Designing a minibinder against a DUF6879 family protein

A tryptophan lies among aromatic and aliphatic neighbors on a beta sheet of the target, a DUF6879 family protein from Actinoplanes. A 63-residue minibinder sets a helix against this surface and threads a strand between two of the target's own. All structures and outcomes here are computed predictions, not laboratory measurements.

Target sequence: MRRTLTNAEFAEQLRTYKRTAYRFEVQPFYTVDGEQESFQRFLEGRPVSPYDVDEDRAWLEMVKQHAAEGRQMARVRVHEDPATDYQRWMRWRGDFNTAAGETIHYFTVKQATEAGLLSAVAPRDWWFFDDSRLMVLTHNPEGRR

Starting binder: MKFFKNEKDFAAIFKVTHELKKSLLKEDKETLEEFLNPKEDKIYLFDVDPEKFKKLVEEELKK

Computed backbone of the complex, before any changes:
Amino acid sequence: MRRTLTNAEFAEQLRTYKRTAYRFEVQPFYTVDGEQESFQRFLEGRPVSPYDVDEDRAWLEMVKQHAAEGRQMARVRVHEDPATDYQRWMRWRGDFNTAAGETIHYFTVKQATEAGLLSAVAPRDWWFFDDSRLMVLTHNPEGRR
Amino acid sequence: MKFFKNEKDFAAIFKVTHELKKSLLKEDKETLEEFLNPKEDKIYLFDVDPEKFKKLVEEELKK
Repeated sequence: MRRTLTNAEFAEQLRTYKRTAYRFEVQPFYTVDGEQESFQRFLEGRPVSPYDVDEDRAWLEMVKQHAAEGRQMARVRVHEDPATDYQRWMRWRGDFNTAAGETIHYFTVKQATEAGLLSAVAPRDWWFFDDSRLMVLTHNPEGRR
Repeated sequence: MKFFKNEKDFAAIFKVTHELKKSLLKEDKETLEEFLNPKEDKIYLFDVDPEKFKKLVEEELKK
């Protein structure tokens, strides 16, 4: 059964999964309101801790809570080779996610294709909850999360 | 930290999930057209039978 979710319904799925949350990330970059200054500071060698950004802190606290309850969150991120500046920033931020309890595996496009994780045409991000709810995301050509 | 078993399980899970996504899109041509030429950000939810999913992962792990 297929339906379209609102952003609020999506956020509720992220909070309420019971056992497992899996994420596939394949966009070369994401446009997220409010992140441009943090990215610029990373490029300048003055990175902003995710714990100093309200939304990122809330996410990391949720991940810690879920991990303490025995829930598992894991991601595959497909990056260019060599990684772009944006992707290096995502890796730097990702260390906070793994410290909070997420598992993250990084693949090049070639590795993801050879492993059977990626179609050549119009790859889309997804979330998969509890082996039962597959959420597929479309983004405009500008790249969004 | 466990390396061998958990990493194989994750790879199989993601591959099977990718294949399920492709199969579901083939059955929903309206959604497939939006995926190929998206006009806006959308979030689509598909229900998956968890017992079927687990069997597909088990089969993948035997390869």

On the binder's first helix, F14 nestles among target Y22, F24, V76 and the tryptophan, W126. Binder residues 42 to 47 form the strand, pairing with target 134 to 138 on one side and the target's N-terminus on the other. Edits always refer to the binder, and each candidate is built on the best design so far.

In silico, K22M+F35P+K42Y should not alter affinity. Proline in the second helix gives up the contacts of F35 with target R124, V136 and T138, while binder Y42 keeps the strand pairing and M22 stays peripheral. The starting design remains in place.

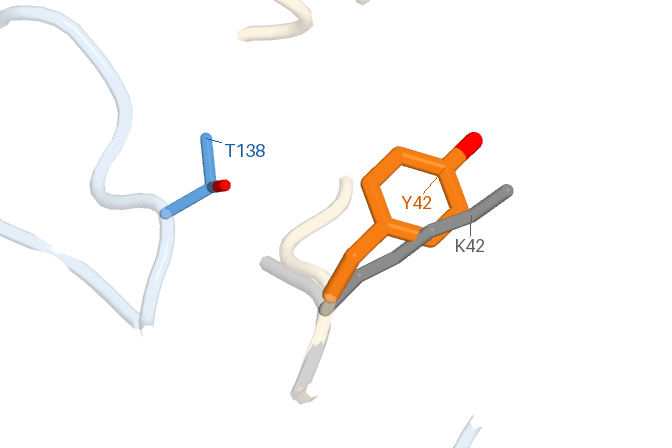
K42Y beside target T138, with the old side chain gray, the new one orange and the target blue. The close-ups each come from a single predicted structure, whose polar contacts are dashed; some don't hold up in repeat predictions, and the text doesn't count them.

The candidate carrying E7R+F14Y+E34S+F46M is predicted to underperform the best design so far. Binder Y14 leaves the W126 pocket for target G116 and L117, and the binder settles differently, although M46 preserves the strand pairing. The vacated pocket is a plausible cause, but no edit is isolated.

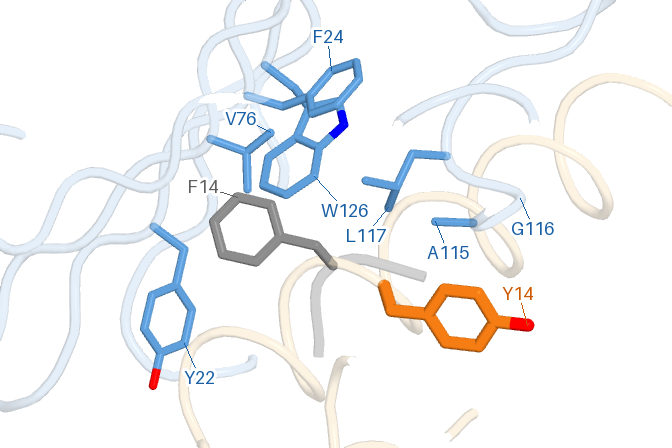
F14Y with target Y22, F24, V76, G116, L117 and W126.

With E30K+F35L+Y44R+F46W applied, binding is presumably maintained. Binder L35 and W46 reproduce the contacts of the phenylalanines they replace. On the strand, R44 hydrogen-bonds to target T4 but brings its charge near target R2, effects that may cancel.

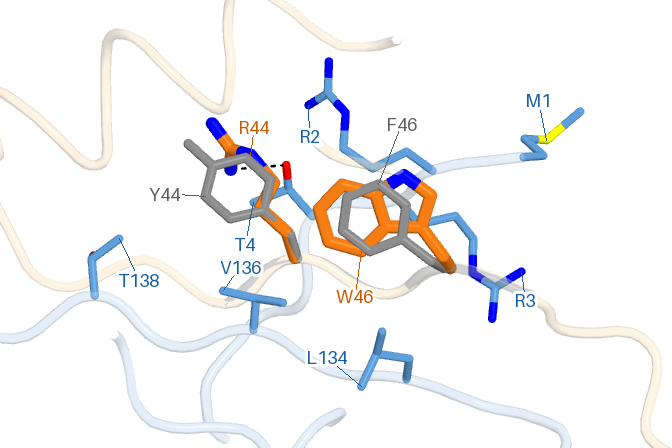
Y44R+F46W near target R2, T4, L134 and V136.

The binder bearing Y44F+L45E+D47E+P50K is expected to stick as well as the best design so far. Binder E45 trades contact with target R133 for a salt bridge to R3, while E47 loses the backbone bond to target M1. The central pairing survives, which may explain the tolerance.

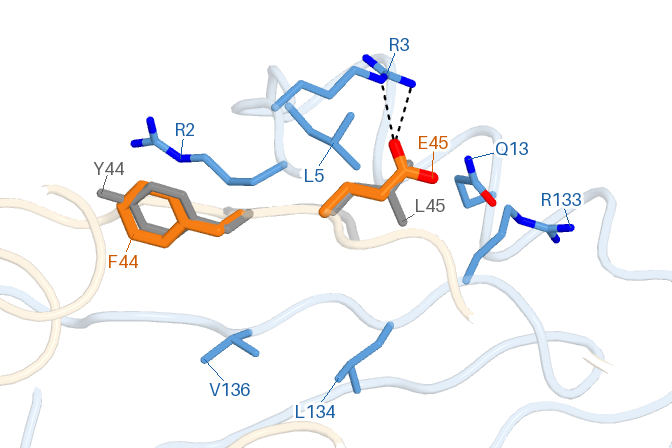
L45E+Y44F near target R2, R3, L5 and V136.

With I13D+H18I+F53N, the binder is predicted to grip far worse. Aspartate largely withdraws from target Y22, binder I18 cannot make the histidine's hydrogen bond to the target L117 backbone, and N53 in the third helix retains target F128 but loses D131. Putting polar groups against aromatic surfaces is a likely cost, though the shares are unknown.

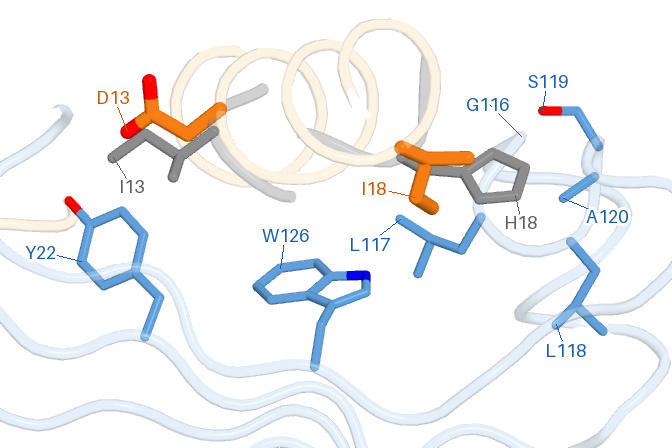
H18I+I13D near target Y22, L117 and W126.

Versus the best design so far, F14Y+E19M+E34A+Y44S binds far worse in the model. Binder Y14 is again outside the pocket, only grazing target A115 and L117. Binder S44 hydrogen-bonds to target R2, but binder E40 and K42 each lose a bond to target T138, so both helix and strand give up contacts.

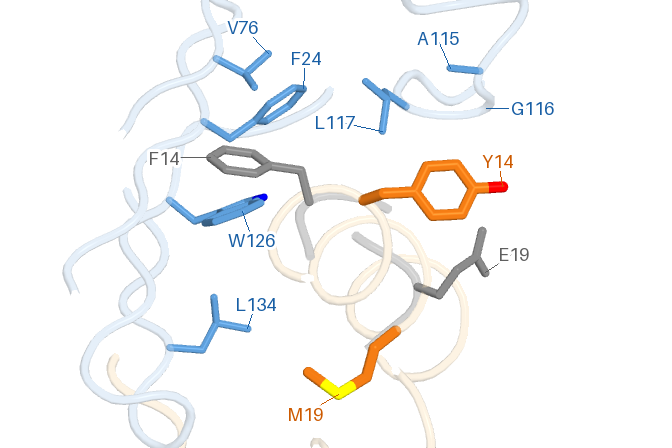
F14Y+E19M with target F24, V76, A115, L117 and W126.

In silico, F10L+H18A+D47E should lower affinity. Binder L10 moves from target A74 toward F107, and A18 no longer reaches the target loop around L117. The binder changes position, pulling its unedited F14 away from target Y22, R23 and F24, which may matter more than any one substitution.

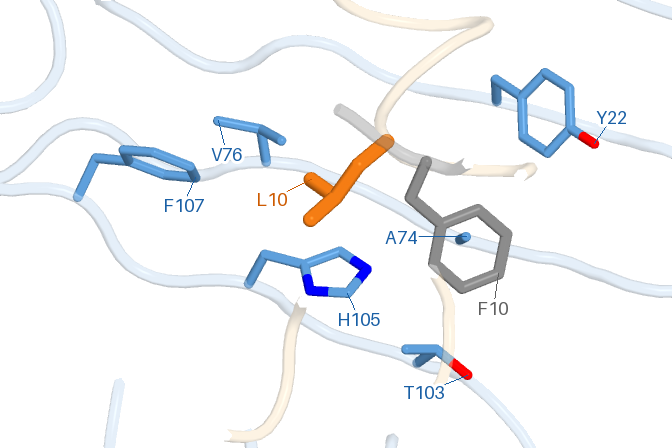
F10L with target A74, H105 and F107.

The candidate carrying F14M+F35M+L45E+F53E is modelled as a weaker binder. Binder M14 still reaches target F24, V76 and W126 but misses Y22, R23 and R75, suggesting that it fills the pocket less well than a ring. Binder E53 also places a negative charge beside target D131, where repulsion is likely.

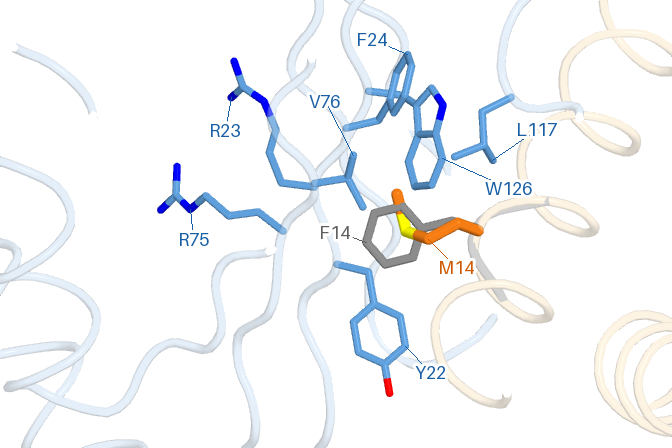
F14M with target Y22, R23, F24, R75, V76 and W126.

With T17A+L45Y+F46A applied, binding is presumably unchanged. Binder A17 still meets target W126 and F128, and Y45 lies against target L5 and M135. Binder A46 sheds its side-chain contacts but keeps the backbone bond to target L134, again suggesting that the strand relies on its main chain.

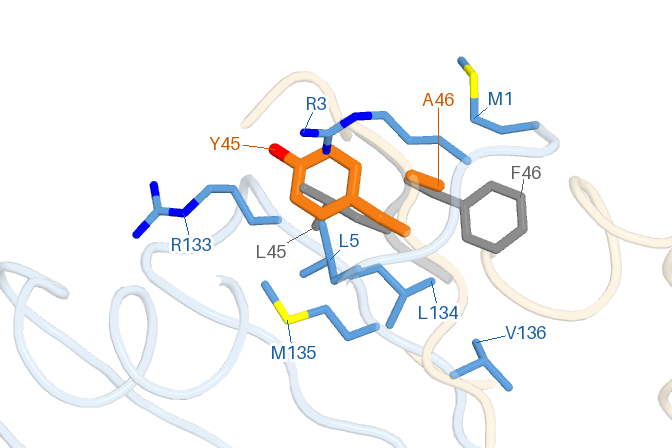
L45Y+F46A near target R3, L5, L134, M135 and V136.

The binder bearing K21R+D28Y+E40K is expected to stick less well than the best design so far. Binder R21 keeps target V136 but loses L134, and Y28 replaces a salt bridge to target R2 with uncharged contact. Removing two acids near an arginine-rich surface may be unfavorable, although K40 keeps its backbone bond.

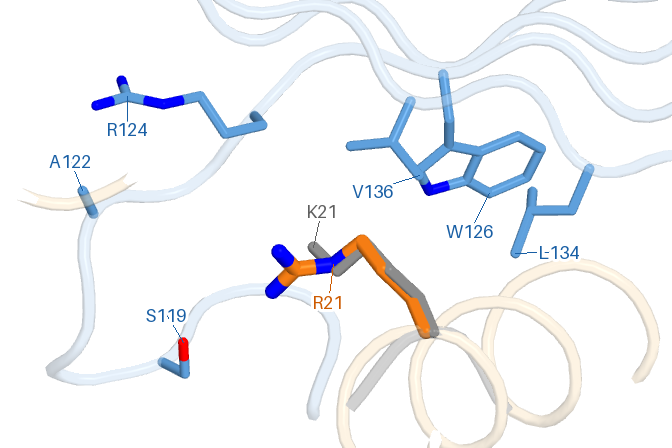
K21R near target R124, L134 and V136.

With F35H+Y44A+D49R, the predicted grip is about the same. Binder H35 adds hydrogen bonds to target R124 and T138, perhaps offsetting those that binder E40 and K42 lose to T138. Binder A44 still pairs with target V136.

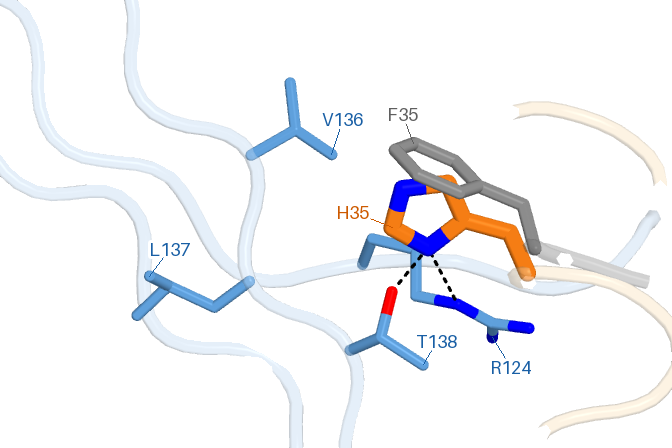
F35H with target R124, V136 and T138.

Versus the best design so far, F14Y+E19A+F35N+K54R binds equally well in the model. This time binder Y14 stays in the pocket, hydrogen-bonding to the backbone of target R23 and A74, while R54 forms a salt bridge with target D131. Tyrosine can therefore fit, and its earlier displacement seems to depend on context. The starting design still stands.

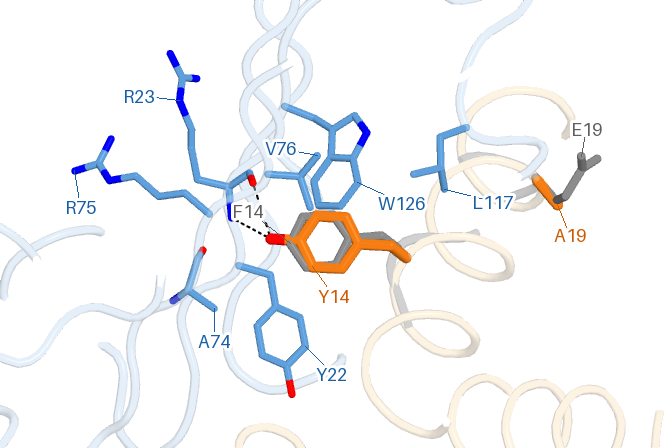
F14Y+E19A with target Y22, R23, A74, V76 and W126.

In silico, F10L+A11I+T17V+K54H should raise affinity. Binder L10 now reaches target V76, I11 meets target F107, and V17 offers a wholly nonpolar side chain to target W126 and F128. Binder H54 hydrogen-bonds to target D131, and binder F3 and F4 engage target R19, T20 and Q72. A broader hydrophobic face plausibly helps, though F10L also appeared in a weaker candidate and cannot be credited alone. All four edits are carried forward.

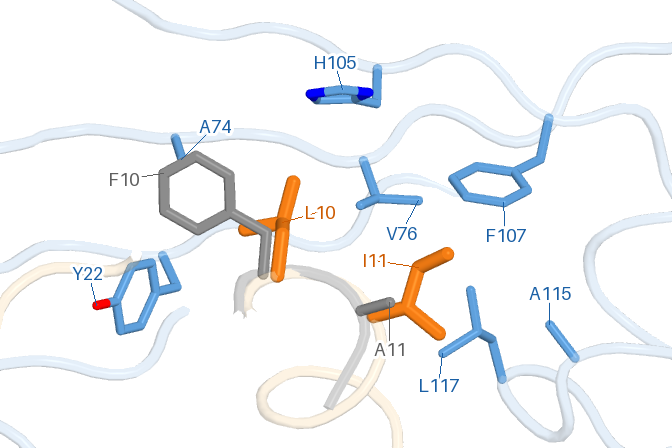
F10L+A11I near target V76, H105 and F107.

The candidate carrying F4E+L10D+F14H+K15R is predicted to match the new best design. The binder's N-terminal loop loses contacts, but binder D10 hydrogen-bonds to target H105, H14 to the target R23 backbone, and R15 to the target A115 backbone. These bonds may compensate, with the histidine ring keeping the pocket occupied. The edits are not retained.

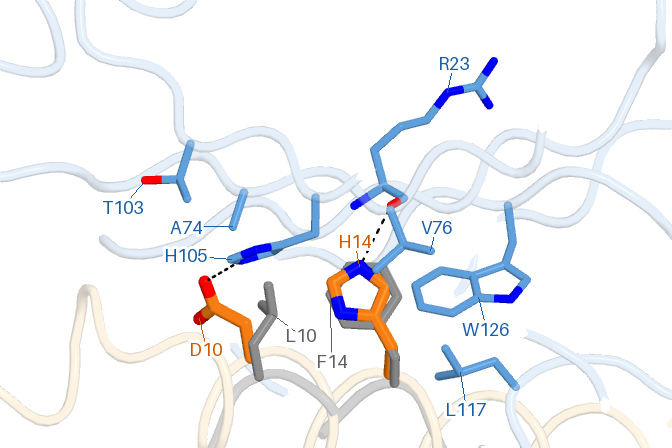
F14H+L10D with target R23, V76, H105 and W126.

With H18A+F35V+Y44F applied, binding is presumably enhanced. Binder A18 and V35 touch less of the target than their predecessors, and F44 keeps the tyrosine's contacts. The salt bridge to target R2 passes from binder D28 to E34. These contacts do not clearly explain the gain, but they suggest that H18 is dispensable here. This becomes the best design so far.

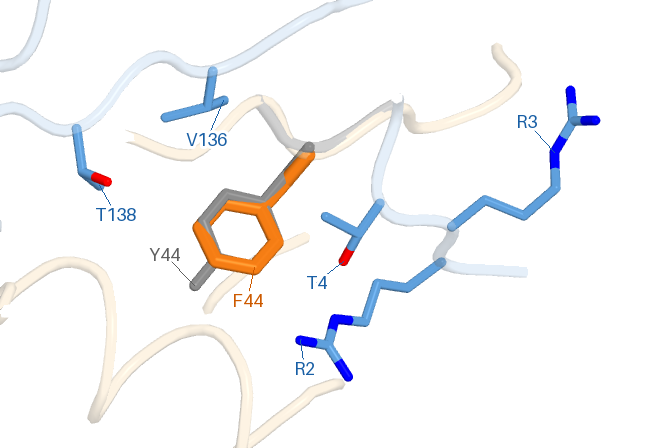
Y44F near target R2, V136 and T138.

The binder bearing K15V+K21A+L45E is expected to stick just as well. Binder A21 loses a hydrogen bond to the target A122 backbone and most contact with L134 and V136. In possible compensation, binder V15 meets target L117 and E45 forms a salt bridge with target R3. The edits are not kept.

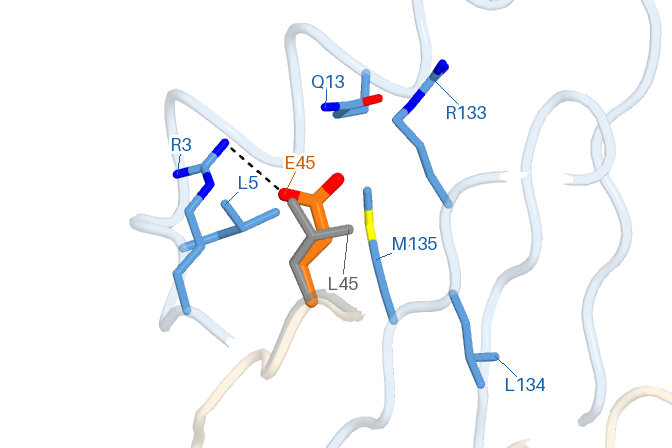
L45E with target R3, L5, R133 and M135.

The best design overall carries F10L+A11I+T17V+H18A+F35V+Y44F+K54H and is predicted to bind better than the start, with a confidently modelled interface.

Final binder: MKFFKNEKDLIAIFKVVAELKKSLLKEDKETLEEVLNPKEDKIFLFDVDPEKFHKLVEEELKK

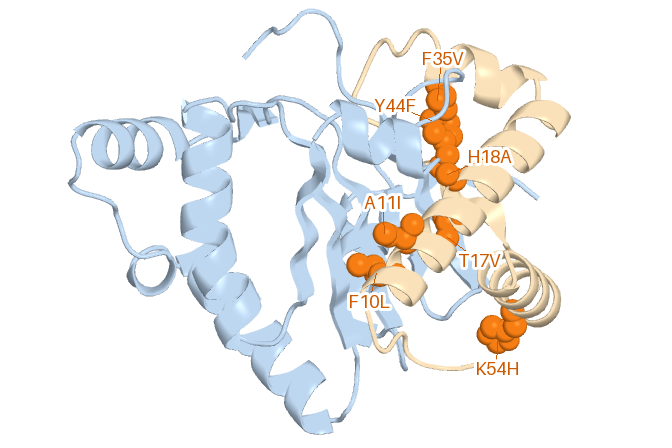
The whole final complex, with the target pale blue, the binder pale orange and the changed side chains as orange spheres.

The predictions favor an aromatic ring at binder position 14, seated among target Y22, F24, V76 and W126. Phenylalanine serves, as do tyrosine and histidine when they stay in place. Around it, they favor aliphatic residues at binder positions 10, 11, 13 and 17, covering target Y22, V76, F107, W126 and F128, although position 10 can instead hydrogen-bond to target H105. Binder residues 42 to 46 should keep their backbone pairing, with I43 against target L5 and M135, while side chains at 35 and 44 to 46 can vary widely. An acid near target R2, phenylalanine at binder 53 against target F128, and a hydrogen-bond donor at binder 54 for target D131 complete the favored pattern. Combinations that unseat the ring, put acids at binder 13 or 53, or strip the acids at binder 28 and 40 are best avoided, though each warning rests on edits made together.